The target was a lipocalin/cytosolic fatty-acid binding domain-containing protein from Pecora.

Target sequence: MKVLFLSLLLGVICAAQEEEAQPSLSELSGQWRTAYIASSNLGKIKPNGPFRVYLQKLLFDDEQGTIDFYFYVKHKGKWEYKHVTGIKQDDGTFAVDYEGENVFAVTHASRNILVAHNINVDEHGKKTVLTGLFVKVNIEEEGLQKFKELTQEKGIKEKNVVNFIETDD

Starting minibinder: QEEENLTPEERELRRMEEEILRIVRRGRRTGEDPTPEDIELIREFFRLLGVLPDDNDDFYFYAFPVQ

Predicted structure:
Amino acid sequence: MKVLFLSLLLGVICAAQEEEAQPSLSELSGQWRTAYIASSNLGKIKPNGPFRVYLQKLLFDDEQGTIDFYFYVKHKGKWEYKHVTGIKQDDGTFAVDYEGENVFAVTHASRNILVAHNINVDEHGKKTVLTGLFVKVNIEEEGLQKFKELTQEKGIKEKNVVNFIETDD
Amino acid sequence: QEEENLTPEERELRRMEEEILRIVRRGRRTGEDPTPEDIELIREFFRLLGVLPDDNDDFYFYAFPVQ
Repeated sequence: MKVLFLSLLLGVICAAQEEEAQPSLSELSGQWRTAYIASSNLGKIKPNGPFRVYLQKLLFDDEQGTIDFYFYVKHKGKWEYKHVTGIKQDDGTFAVDYEGENVFAVTHASRNILVAHNINVDEHGKKTVLTGLFVKVNIEEEGLQKFKELTQEKGIKEKNVVNFIETDD
Repeated sequence: QEEENLTPEERELRRMEEEILRIVRRGRRTGEDPTPEDIELIREFFRLLGVLPDDNDDFYFYAFPVQ
């Protein structure tokens, strides 16, 4: 058997083991909530910023190679409900059209936490790197409470935005 | 809970994840924002995952309100 056959076999085994050793992306489908977002650009996550996103649901479809994001965002003082679809790339990231071009990757996942890394290039060519930490929802408790929060945005202030440059140096 | 043979780094990552869950749950229970110490833990978690948004010194952080 030639070296090429062994290389192909090892590639297949490694891919299969990665799927077995990690939850499949479809197992991550469900109701998620944004806990924290870090950004290289304040403008993207300040009030009315396009990446101040209140995630509601993620759907991963392994067969179609898609991810669907369902979220609320406040735009010009008004809440908008958004649905955005990303397309899986050969390297396992997702290409997403939202406020420019995005490369979205799930970098850590467990039953209760999802960490994602996103690189946005907006319509002006400005690059922003974002990291989101999301937590899984208990459906019975979260559905009613989250809806109430979205209709009554109260007490959200600039105080929840921290510039680490001043605190670290 | 899974039974795994974790490397020391994987075990530390799992420990940090559990601590982050406690921070999130406390914020939900109390309505309070994360402390500077909580934020530093989250920053280190992102660093270990290789996902800090920029050079360590130039990113902004937003903690979403819960409840």

All structures and binding outcomes described here were computed, not measured.

## Step 1: positions 20 and 62

In the variant with I to R at position 20 and Y to D at position 62, predicted recognition of the target was far poorer. No reliable complex emerged. In the parent, binder I20 had rested against target I113 and L133, and binder Y62 had hydrogen-bonded to target R52. A charge on that hydrophobic patch was plausibly costly, although the changes were not tested separately.

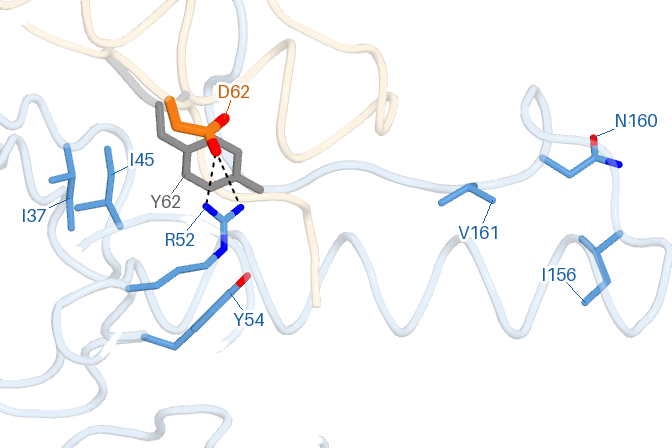
Y to D at position 62 near target I37, I45 and R52, with the old side chain gray, the new one orange and target residues blue. Only one of the repeated predictions is pictured each time, with dashes for its possible hydrogen bonds; the description keeps to bonds found in a majority of the models.

## Step 2: positions 23, 59 and 64

Modelled binding after I to V at position 23, F to Y at position 59 and F to M at position 64 was essentially unchanged. The binder shifted, and its Y59 gained hydrogen bonding to target T131. Binder M64 kept the backbone bond to target A35 but covered less of that strand. Gains and losses may have cancelled, and the parent was retained.

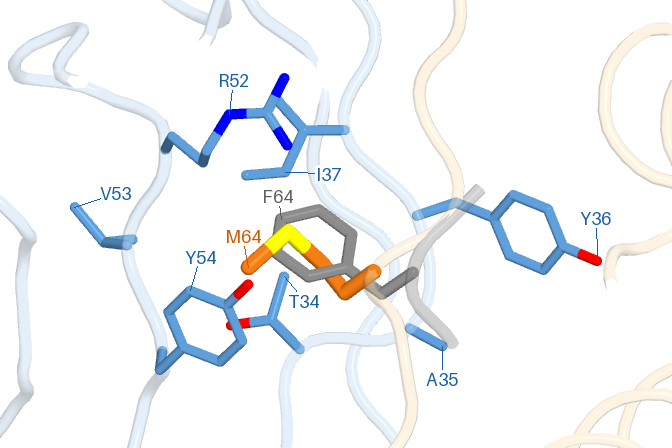
F to M at position 64 beside target T34, A35, R52 and Y54.

## Step 3: positions 24, 39 and 62

With V to I at position 24, I to L at position 39 and Y to E at position 62, predicted binding went down. Binder E62 formed a salt bridge with target R52, while binder L39 lay against target Y36 instead of F164. The new charge pair was evidently insufficient to carry this combination.

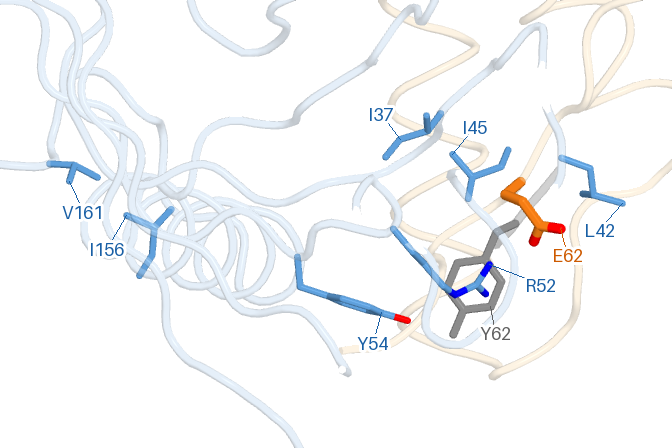
Y to E at position 62 near target I37, I45 and R52.

## Step 4: positions 28 and 57

The variant with R to Y at position 28 and D to E at position 57 was predicted to recognize the target less well. Before and after, position 28 only grazed the target and position 57 made no lasting contact. The binder moved, but the contacts offered no clear explanation.

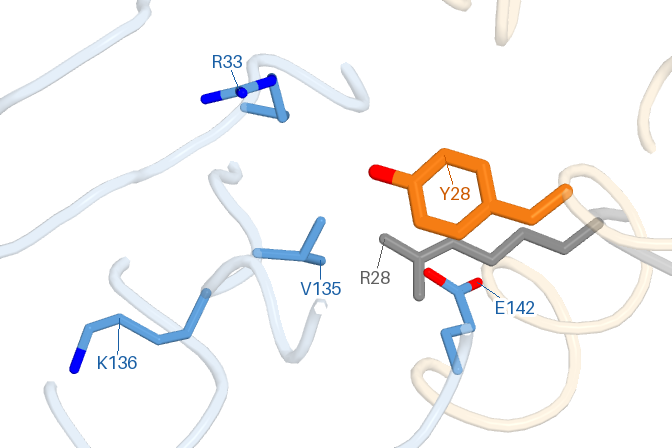
R to Y at position 28 near target R33 and V135.

## Step 5: positions 53, 60 and 62

After P to E at position 53, Y to F at position 60 and Y to M at position 62, computed binding was reduced. Binder F60 and M62 preserved the backbone pairing with target S39 and I37, though M62 could not hydrogen-bond to target R52. Binder E53 left the patch of target A38, S39, S40 and V129 that proline had covered, a possible source of the decline.

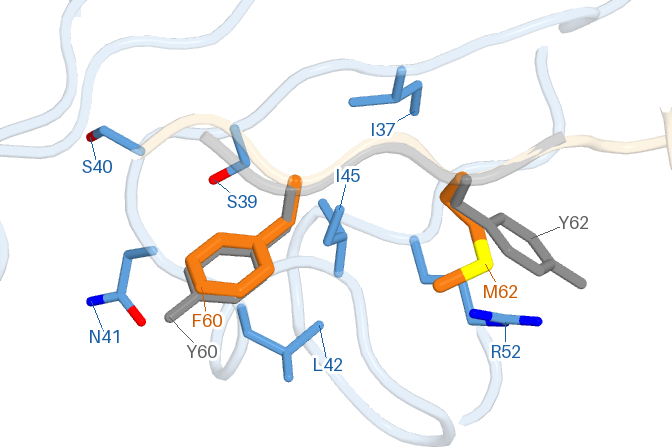
Y to F at position 60 and Y to M at position 62 along target I37, S39, L42 and R52.

## Step 6: positions 17, 62 and 63

On changing E to L at position 17, Y to I at position 62 and A to K at position 63, predicted binding fell steeply. No trustworthy placement was found. Leucine could not reproduce the hydrogen bonds from binder E17 to target H108 and S110, and lysine put a charge where alanine had met target Y36. Any of the changes could have contributed.

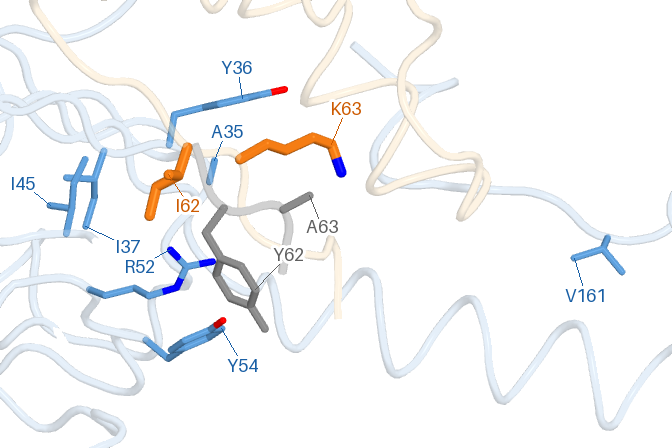
Y to I at position 62 and A to K at position 63 near target Y36, I37 and R52.

## Step 7: positions 61 and 63

In the variant with F to L at position 61 and A to Y at position 63, predicted recognition was better. This design became the parent. Both positions lay in the binder's strand and still touched target Y36. Binder L61 reached target A38 while giving up target F164 and a backbone bond to V162. A smaller side chain beside a larger one may have fitted this surface better, but neither change could be credited alone.

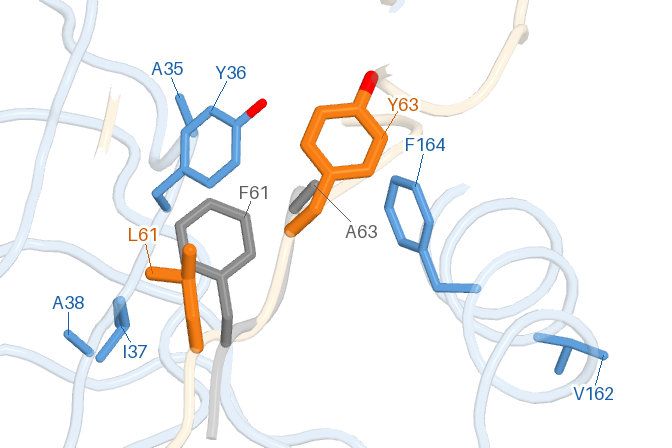
F to L at position 61 and A to Y at position 63 beside target Y36, A38 and F164.

## Step 8: positions 52 and 61

Modelled binding after L to I at position 52 and L to F at position 61 was greatly reduced. The restored binder F61 touched target A38 but not Y36, and binder P53 left target A38, S39 and S40. Phenylalanine may have suited the strand poorly once binder Y63 was present, or the branched I52 may have disturbed the loop.

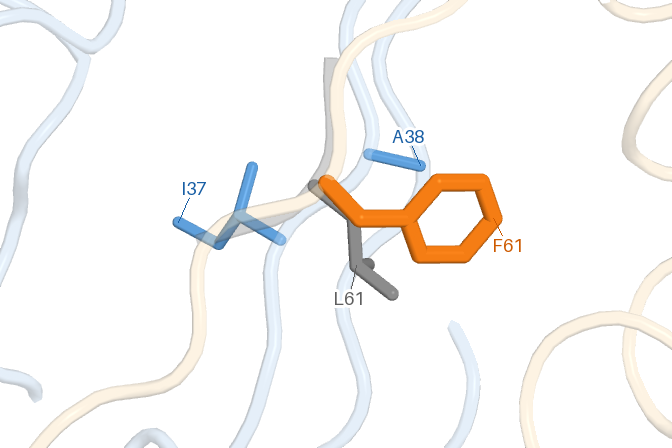
L to F at position 61 near target I37 and A38, with the old binder laid onto the new pose.

## Step 9: positions 42 and 65

With I to L at position 42 and P to A at position 65, expected binding went down. Position 42, in the binder's second helix, still met target Y36, and position 65 remained without a stable contact. The contacts did not account for the loss.

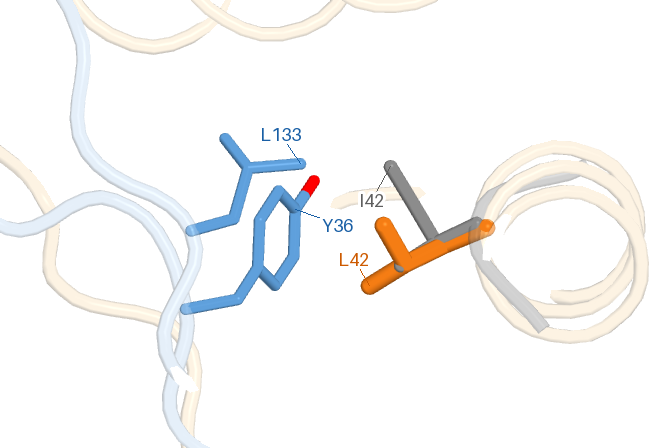
I to L at position 42 near target Y36 and L133.

## Step 10: positions 13, 42 and 62

The variant with L to I at position 13, I to V at position 42 and Y to V at position 62 showed better predicted recognition. It was carried forward as the parent. Binder I13 brushed target H108, and binder V42 stayed on target Y36. Binder V62 kept the backbone bond to target I37 and exchanged target R52 for I45. Valine favors strands and suits a hydrophobic neighbor, which may have helped, though its effect was not isolated.

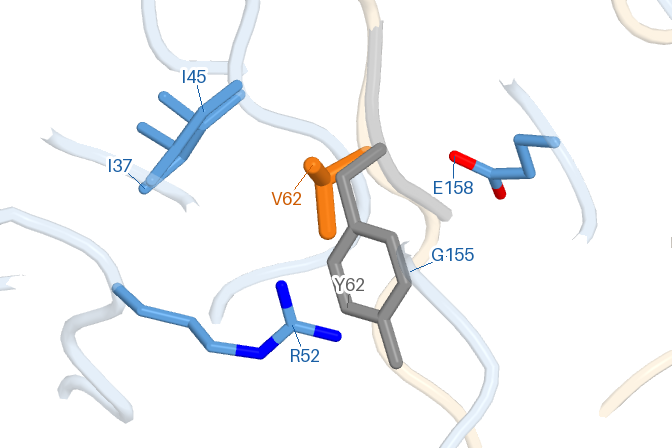
Y to V at position 62 near target I37, I45 and R52, with the old binder laid onto the new pose.

## Step 11: positions 42 and 67

After V to M at position 42 and Q to N at position 67, computed binding was weaker. Binder N67 kept glutamine's contacts with target R33, T34 and Y54, and binder M42 extended beyond target Y36 to L133. Together with steps 9 and 10, this suggested that a compact, branched residue suited position 42, despite methionine's greater reach.

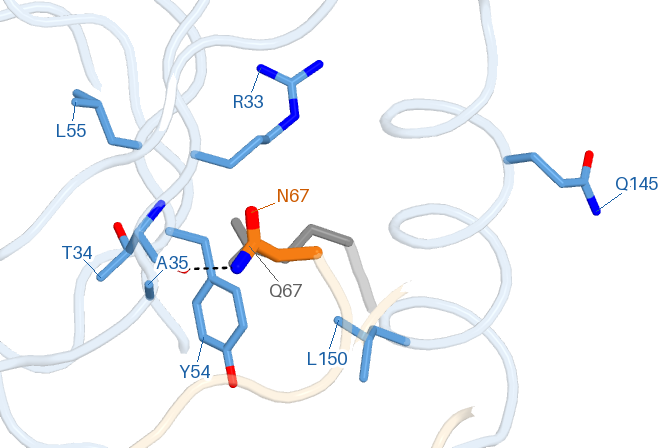
Q to N at position 67 beside target R33, T34 and Y54.

## Step 12: positions 39, 46 and 49

On changing I to Y at position 39, F to I at position 46 and L to I at position 49, predicted binding declined. Binder F46 had spanned target A38, V115, T131 and L133, whereas isoleucine reached only T131. Binder V51 also lost its backbone bond to target T131. Closer contact between binder Y39 and target Y36 apparently could not compensate.

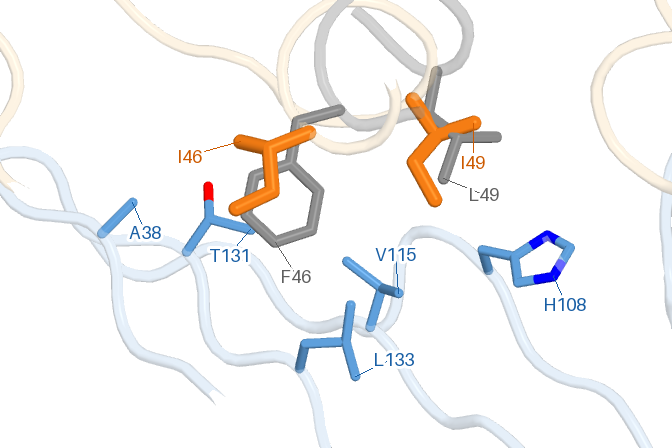
F to I at position 46 and L to I at position 49 near target H108, V115, T131 and L133.

## Step 13: positions 59 and 61

In the variant with F to L at position 59 and L to N at position 61, modelled recognition was much poorer. Binder L59 still met target A38, but binder N61 lost that contact and the complex shifted. A polar amide was probably a poor match for the nonpolar surface of target Y36 and A38.

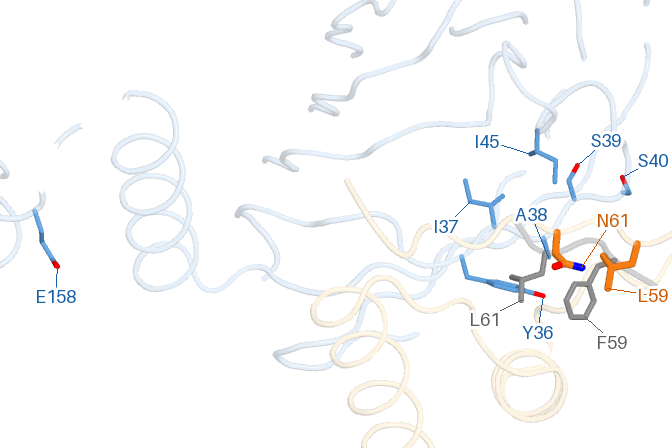
F to L at position 59 and L to N at position 61 near target Y36, A38 and S39.

## Step 14: positions 21, 31 and 53

Predicted binding after L to M at position 21, G to A at position 31 and P to N at position 53 was reduced. Binder M21 added contact with target V135, and position 31 still had no lasting partner. Binder N53 withdrew from target A38, S39 and V129, echoing step 5 and suggesting that proline's rigid ring held the loop in place.

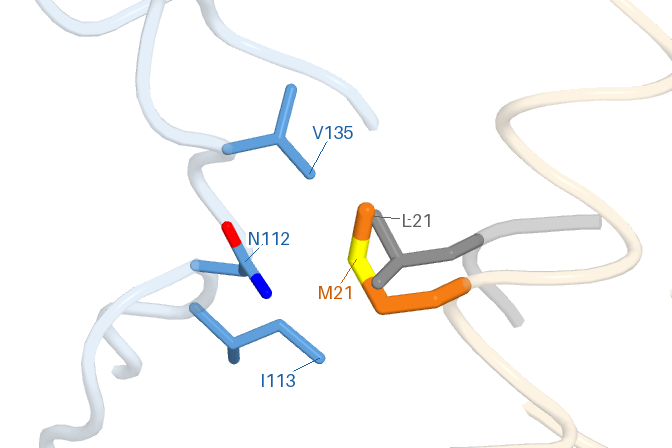
L to M at position 21 beside target N112, I113 and V135.

## Step 15: positions 28, 38 and 53

With R to L at position 28, D to I at position 38 and P to W at position 53, computed binding dropped sharply. Positions 28 and 38 had been peripheral. Binder W53 retained target V129 but lost A38 and S39, so bulk did not appear to substitute for proline's shape.

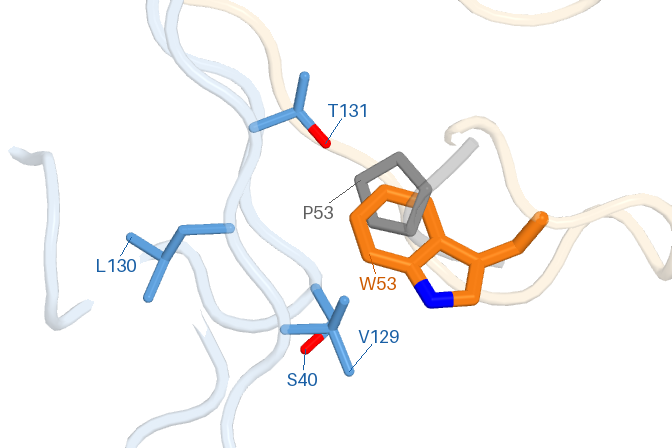
P to W at position 53 near target S40, V129 and T131, with the old binder laid onto the new pose.

## Step 16: positions 31, 40 and 61

The variant with G to F at position 31, E to Y at position 40 and L to I at position 61 had poorer predicted recognition. Binder I61 kept target Y36 and A38, and binder F31 reached target K148. The binder shifted, however, and its P53 lost target A38, S39 and V129, which may have outweighed the gains.

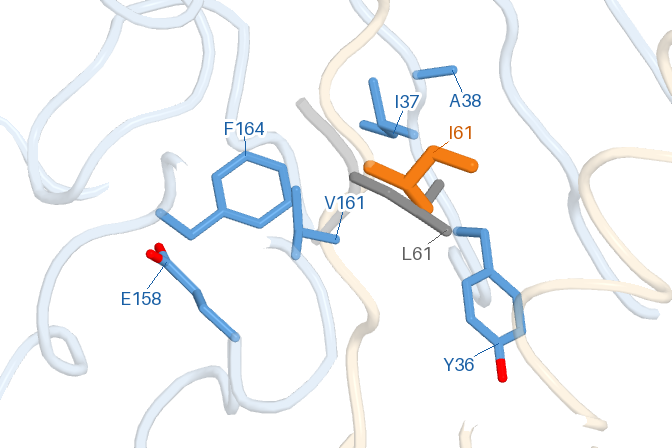
L to I at position 61 beside target Y36, I37 and A38.

## What the predictions favored

The best design came from step 10 and included the changes of step 7. It was predicted to bind far better than the starting design, with a confidently modelled interface.

Final sequence: QEEENLTPEEREIRRMEEEILRIVRRGRRTGEDPTPEDIELVREFFRLLGVLPDDNDDFYLVYFPVQ

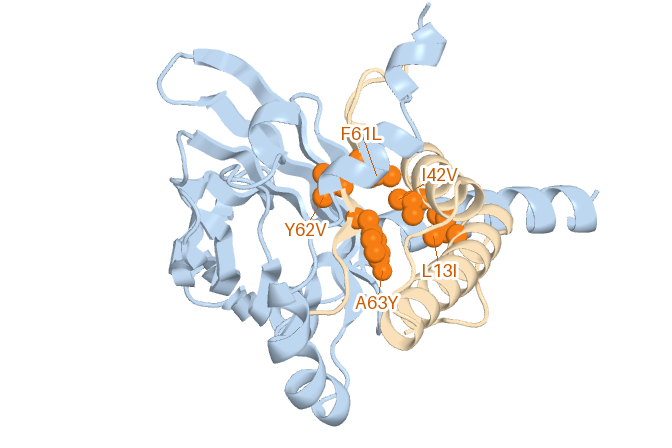
The final complex, with the target pale blue, the binder pale orange and side chains differing from the start shown as orange spheres.

The predictions favored a binder strand whose positions 60, 62 and 64 paired through the backbone with target S39, I37 and A35. Its preferred side chains were aromatic at 60, 63 and 64, leucine at 61 and valine at 62. In the binder's helices, hydrophobic I20, L21, F45, F46 and L49 covered the target surface around I113, V115 and L133, compact V42 met target Y36, and E17 hydrogen-bonded to target S110. In the binder's loop, V51 bonded to target T131 and P53 lay over target A38, S39 and V129.

Although every change was tested alongside others, the predictions argued against replacing binder P53, shrinking binder F46, lengthening the side chain at position 42, or placing charged or strongly polar residues at binder positions 20 and 61 to 63.